# Changing a minibinder against an XRE family regulator

The target is an XRE family transcriptional regulator from Enterobacterales.

Target sequence: MLISIGKKIRELRESEGLTRTQFFELTGILETVQKSYETGKRENIGIETVMKITNHPRFKKYTLWLMTGDLAASTVQIAPRFLSGEKDDDQ

Starting binder: SKEELVDEFVKALEAFSKEAAKGKKGQKKAKKAAVKALLKAMRKNKDRFVSADGEGALDGIAEDLEALADDDDVTFETFKPYALRSIRFPLKKQ

A model of the two together, with the target as the first chain:
């Protein structure tokens, strides 16, 4: 059975024990907008809305599962070299 | 001040009340026109908004406002307070 990103967001919110109002207070996503994608009334969720969740320190840990369905933790994070801005590591 | 800026957004919303009174077609037209006016006002005042990555905060508000405008179950009278609530969230306190 396909699980929409809206249903995943509902599962994320409920697993954290949050009401839609509390989720708004953390993310800025309006309660009625949350409800519309959680129920399937609105199936297309914009990337900027999704990023309010994935960029939030409390919810960042769900990013892989939310976007891909994959539960395996990534052990390596990489970025295009021009964007990393990291100091040299030992490698 | 923050409240003076919010009053500008209120004025932008109220400008479309007559259009909203023209039935369901007018409701949607008013919401969409209000979104355009709100986004224009927010961009003019972009330094008043907290931004995670510079430009992203306004794009996120735009998406939420468009979702409200597209929702036929949201009347213009309900749209107005929801839009303001969404805009207030990323506003700087001062």

All structures here are computed, as is every verdict on whether a change helps or harms binding; nothing is measured.

## The binder's helices 3 and 4

Is binding preserved when the binder's tyrosine 82 changes to lysine?

Prediction: No, it falls sharply. Tyr82, in helix 4, packs against the target's Thr32. Lysine replaces its ring with a flexible, charged chain, and no reliable binding pose emerges to show why that is costly in this design.

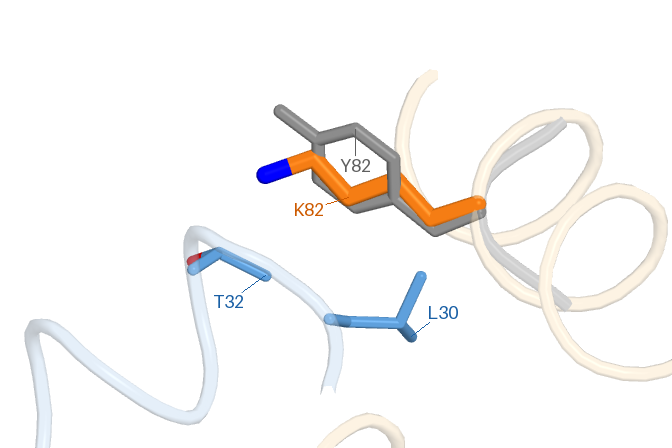
Tyrosine 82 to lysine, overlaid on the earlier pose near target Leu30 and Thr32, with the old side chain gray, the new one orange and the target blue. These views use one predicted model apiece and draw its polar contacts as dashes; the text goes by what most predictions agree on, which may be fewer bonds.

Is alanine 67 to glutamine an upgrade over the running best?

Prediction: No, it's a downgrade. Ala67, in helix 3, sits against target Val33 and Arg42. The candidate cannot be placed with confidence, perhaps because this spot has little room beyond a methyl group.

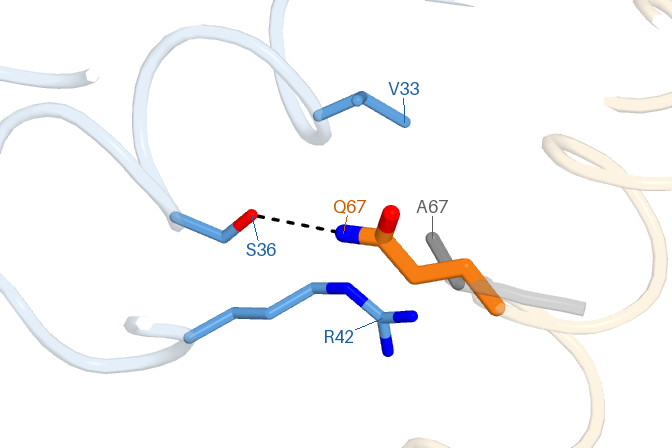
Alanine 67 to glutamine, with target Val33, Ser36 and Arg42.

Which way does binding move with serine 86 to arginine plus phenylalanine 89 to lysine?

Prediction: Steeply downward. In helix 4, Ser86 touches target Leu30, while Phe89 covers target Phe24, Glu25, Thr27 and Gly28. Two positive charges may suit this partly hydrophobic surface poorly, but the pose is uncertain and neither change can be singled out.

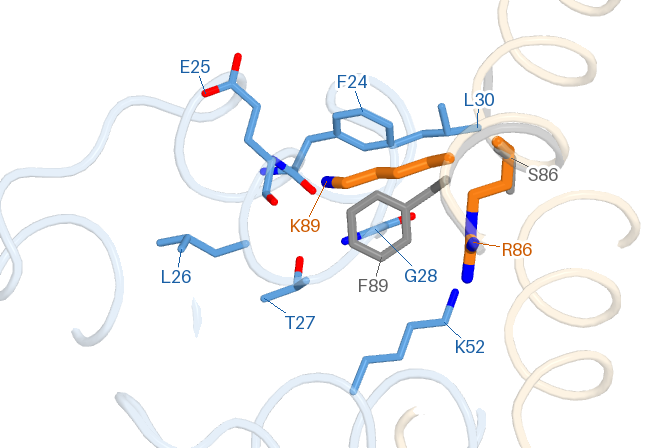
Serine 86 to arginine and phenylalanine 89 to lysine, overlaid on the earlier pose near target Phe24 to Gly28, Leu30 and Lys52.

## Helix 1 and the helix 3 face

Should serine 17 to aspartate go into affinity maturation?

Prediction: Optional; binding seems unaffected. Neither residue makes steady contact with the target from this helix 1 position. The starting design remains the running best.

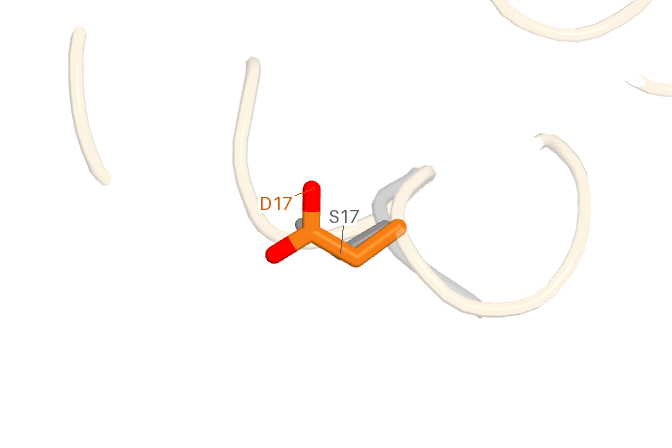
Serine 17 to aspartate, with no target residue close enough to draw.

Is binding preserved, improved or reduced after glutamate 63 to aspartate plus alanine 67 to lysine?

Prediction: Greatly reduced. Glu63 packs on target Gly46 and Glu48, and hydrogen-bonds to Thr49 and the backbone of Glu48 and Thr49. The candidate shortens this side chain while putting a long, positive one where Ala67 meets target Arg42. Either could explain why it finds no dependable pose.

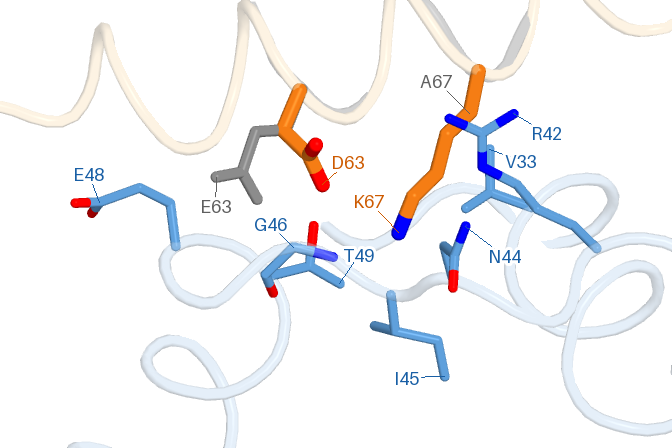
Glutamate 63 to aspartate and alanine 67 to lysine, overlaid on the earlier pose near target Val33, Arg42, Gly46, Glu48 and Thr49.

Does isoleucine 61 to valine reduce binding?

Prediction: Yes, severely. Ile61, in helix 3, only grazes target Lys52, yet removing one carbon leaves the complex uncertain. The contacts don't explain this; isoleucine may support the binder's own fold.

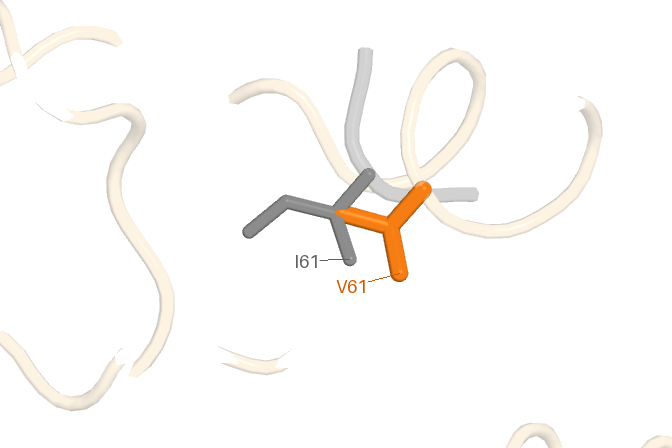
Isoleucine 61 to valine, with no target residue close enough to draw.

## Around the target's Phe24, Val33 and Thr49

Is binding preserved with phenylalanine 89 changed to arginine?

Prediction: No, it's reduced. Arg89 hydrogen-bonds to the backbone of target Phe24, Glu25 and Leu26 and still packs on Phe24 and Gly28, but no longer on Glu25 or Thr27. Meanwhile, binder Asp64 trades its hydrogen bond to target Thr49 for one to the Leu30 backbone. Arginine's added bonds apparently do not repay the loss of a broad aromatic surface.

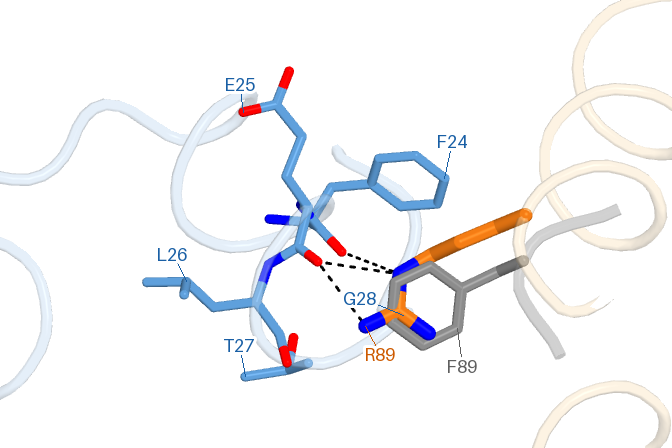
Phenylalanine 89 to arginine, with target Phe24 to Gly28.

Is isoleucine 61 to lysine plus leucine 68 to asparagine an upgrade?

Prediction: No, it's a major downgrade, with no trustworthy pose. Leu68 packs on target Leu30 and Val33, a greasy surface that probably suits asparagine poorly. Position 61 has already proved sensitive, however, so the blame cannot be divided.

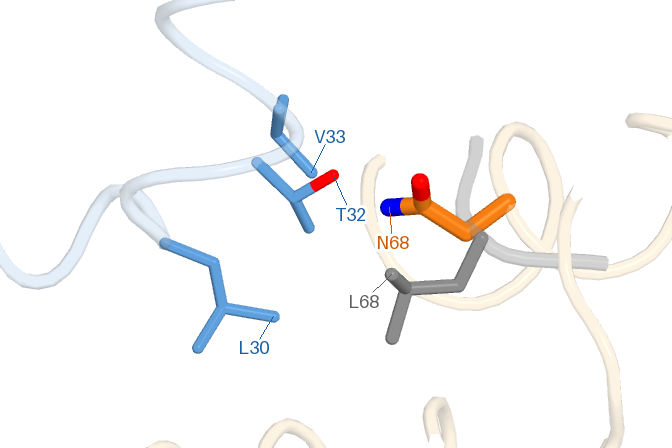
Leucine 68 to asparagine, overlaid on the earlier pose near target Leu30, Thr32 and Val33.

In which direction do aspartate 70 to phenylalanine and valine 74 to isoleucine take binding?

Prediction: Downward. Asp70, in helix 3, forms a salt bridge with target Arg42, while Val74, in the following loop, has no steady target contact. Phenylalanine cannot make that bridge, a plausible cause, though the changes come together and the new pose is unreliable.

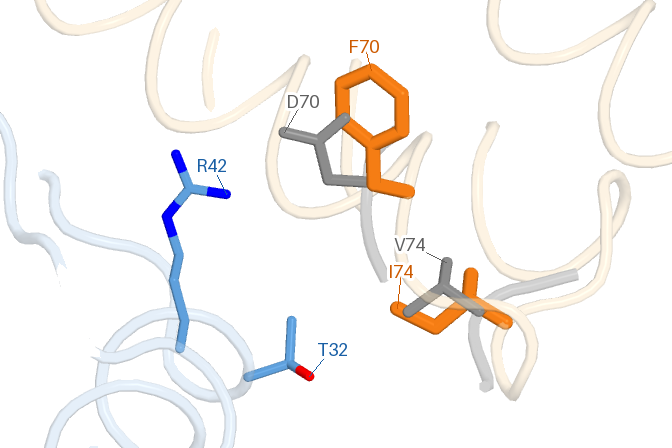
Aspartate 70 to phenylalanine and valine 74 to isoleucine, with target Thr32 and Arg42.

Should aspartate 64 to glutamate be taken into affinity maturation?

Prediction: No; it seems to undermine binding badly. Asp64 hydrogen-bonds to target Thr49 and forms a salt bridge with Lys52. Glutamate keeps the charge but yields no convincing pose, suggesting that length matters here.

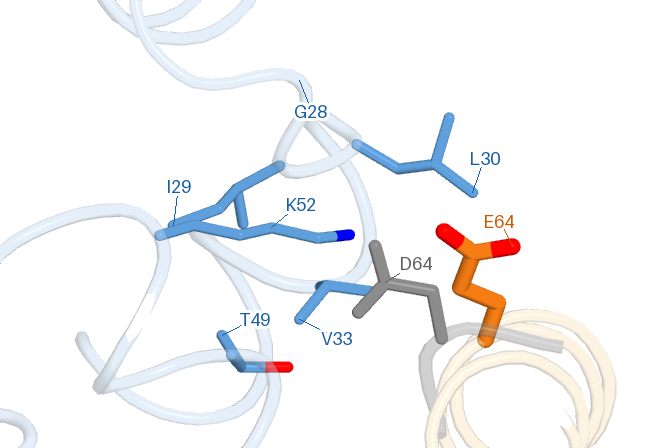
Aspartate 64 to glutamate, with target Gly28 to Leu30, Val33, Thr49 and Lys52.

## Outlying positions and the area near the target's Glu48

Is binding preserved, improved or reduced by serine 17 to aspartate plus proline 90 to glycine?

Prediction: Improved, and this pair forms the new running best. Neither position contacts the target steadily, before or after. Since Asp17 alone was neutral, the gain points to Gly90 or the combination; removing a proline may let helix 4 settle differently. Binder Asp64 again switches from target Thr49 to the Leu30 backbone, but that also happened in the Arg89 candidate, so it cannot by itself explain the gain.

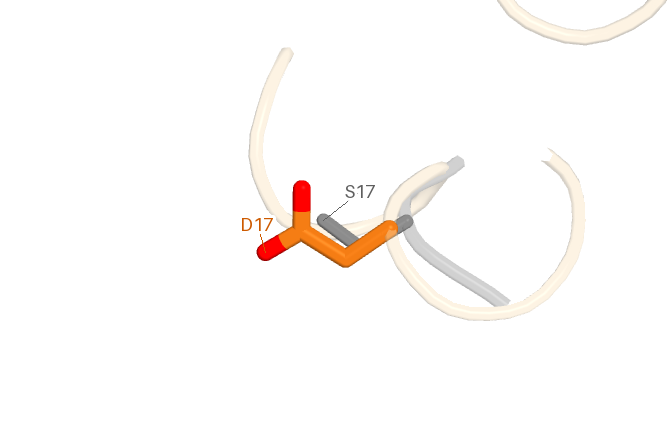
Serine 17 to aspartate, with no target residue within drawing range.

Does aspartate 59 to arginine weaken binding?

Prediction: No, it strengthens it, and Arg59 joins the running best. Asp59, in helix 3, presses against the equally negative target Glu48. Arginine only brushes that residue, so the likely benefit is relief of repulsion. Elsewhere, binder Leu68 gains packing on target Thr32, binder Asp73 loses packing on target Lys41, and binder Asp53 brings its own negative charge near Glu48.

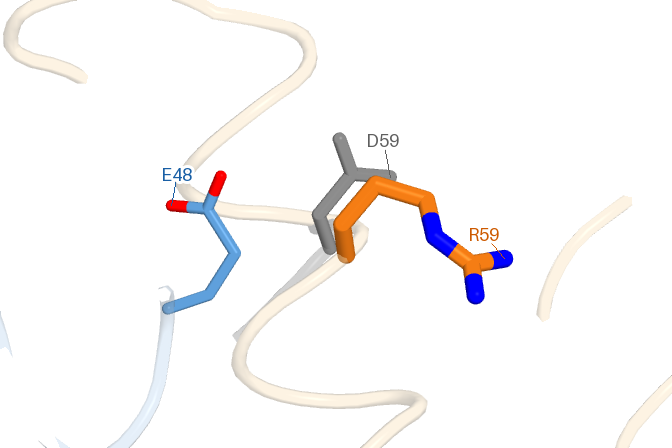
Aspartate 59 to arginine, with target Glu48.

Does binding survive aspartate 64 to leucine plus alanine 67 to glutamine?

Prediction: No, it drops steeply and the pose becomes uncertain. In the running best, Asp64 packs on target Ile29 and Val33, hydrogen-bonds to the Leu30 backbone and pairs with Lys52. Leucine can make neither polar contact, but Gln67 was already unfavorable alone, so both may contribute.

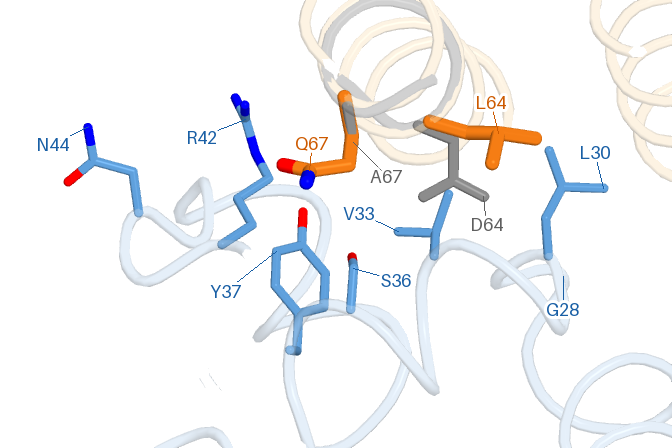
Aspartate 64 to leucine and alanine 67 to glutamine, overlaid on the earlier pose near target Leu30, Val33 and Arg42.

Is glutamate 63 to aspartate, by itself, an upgrade?

Prediction: No, it's a step down. Glu63's hydrogen bonds to target Glu48 and Thr49 disappear, and Asp63 only skims those residues and Gly46. Binder Leu68 also loses its packing on target Thr32. Aspartate appears one carbon too short for this job.

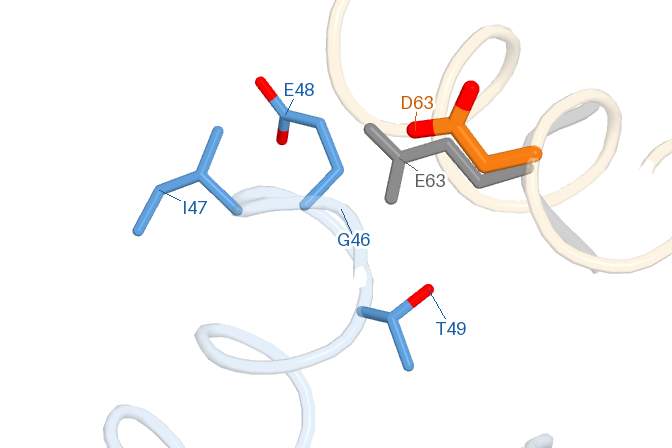
Glutamate 63 to aspartate, with target Gly46 to Thr49.

## Around the target's Thr32 and Lys41

Which way does binding go when tyrosine 82 to lysine is made in the current running best?

Prediction: Upward, and Lys82 is carried forward. Here Tyr82 makes only glancing contact with target Leu30 and Thr32. Lysine hydrogen-bonds to Thr32, and binder Asp64 gains packing on target Leu30.

The same change was strongly unfavorable in the starting design, where the tyrosine packed against Thr32. With that contact loosened, there may be less to lose: a change's value depends on the design around it.

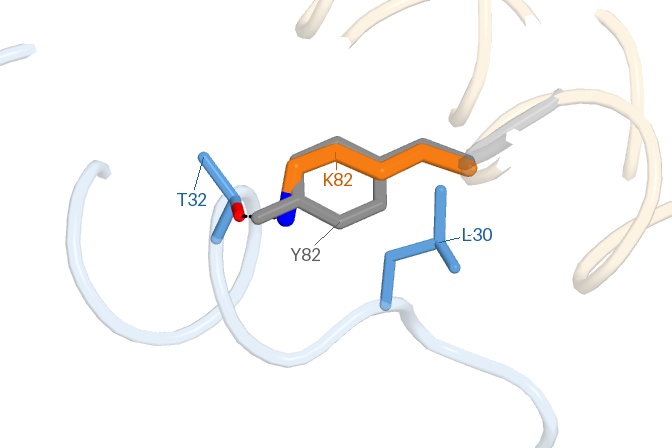
Tyrosine 82 to lysine, with target Leu30 and Thr32.

Should alanine 67 to isoleucine plus phenylalanine 89 to asparagine advance to affinity maturation?

Prediction: No; binding seems to suffer heavily. Ile67 keeps contact with target Val33 and Arg42 and adds Tyr37, but Asn89 gives up the aromatic patch, hardly reaching even target Gly28.

Helix 3 also rearranges its contacts. Binder Arg59 forms a salt bridge with target Glu48, while binder Gly60 loses its backbone hydrogen bond to target Lys52. Binder Glu63 trades packing on target Gly46 and a bond to the Glu48 backbone for bonds to Tyr37 and the Gly46 backbone. Crowding at 67 and lost packing at 89 are both plausible causes.

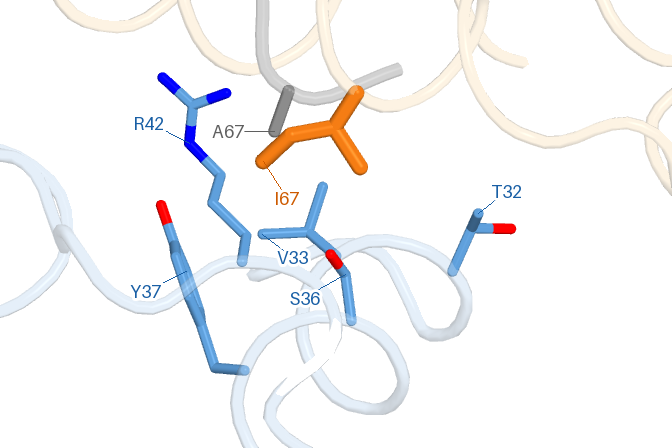
Alanine 67 to isoleucine, with target Thr32, Val33, Ser36, Tyr37 and Arg42.

Is binding preserved, improved or reduced following arginine 85 to tyrosine?

Prediction: Sharply reduced, with no credible pose. Arg85, in helix 4, both packs on target Phe24 and Leu30 and forms a salt bridge with Glu31. Tyrosine might supply packing, but it lacks the charge.

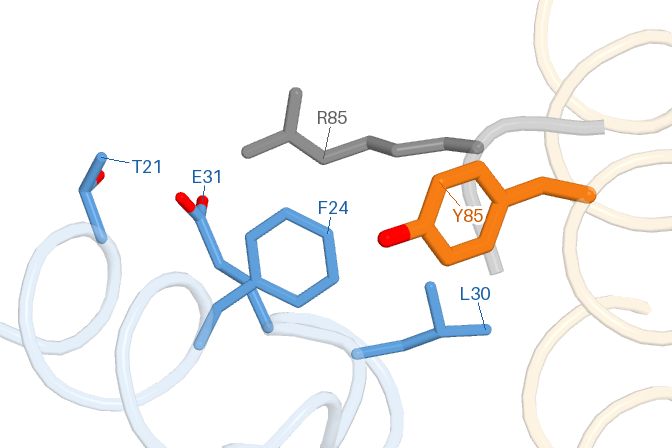
Arginine 85 to tyrosine, with target Thr21, Phe24, Leu30 and Glu31.

Does aspartate 71 to proline reduce binding?

Prediction: Yes, it does. Asp71, in the loop after helix 3, forms a salt bridge with target Lys41, which proline scarcely touches. Binder Asp64 also loses its bond and packing with target Leu30, and binder Leu68 loses its packing on target Val33. A stiffer loop may be disturbing the neighboring helix.

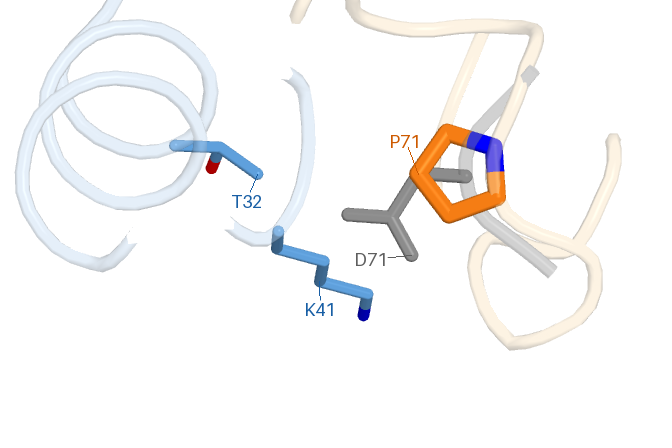
Aspartate 71 to proline, with target Thr32 and Lys41.

## What this target wants

The overall best design carries serine 17 to aspartate, aspartate 59 to arginine, tyrosine 82 to lysine and proline 90 to glycine. It is predicted to bind far better than the starting design, with a confidently modelled interface.

Final binder: SKEELVDEFVKALEAFDKEAAKGKKGQKKAKKAAVKALLKAMRKNKDRFVSADGEGALRGIAEDLEALADDDDVTFETFKPKALRSIRFGLKKQ

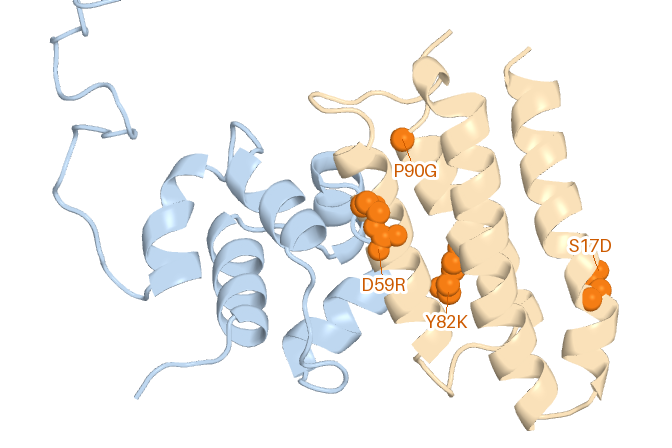
The final complex, with the target pale blue, the binder pale orange and the changed side chains as orange spheres.

On the binder's helix 3, the predictions favor precise lengths: glutamate at 63 to reach target Glu48 and Thr49, aspartate at 64 beside the target's Leu30 backbone, and a small alanine at 67. Leu68 covers target Leu30, Thr32 and Val33, although it was never changed alone. Ile61 is worth keeping despite its minimal target contact.

On helix 4, they favor an aromatic ring at 89 over the target's Phe24 to Gly28 stretch, and arginine at 85 for both packing and pairing with target Glu31. Lysine at 82 helps only in the design that already carries Asp17, Arg59 and Gly90.

Around the edges, they favor complementary charge: acidic binder residues at 70, 71 and 73 facing target Arg42 and Lys41, and arginine over aspartate at 59, near target Glu48. They argue against bulk at 67, polar replacements for Phe89, proline at 71, and assuming that aspartate and glutamate are interchangeable.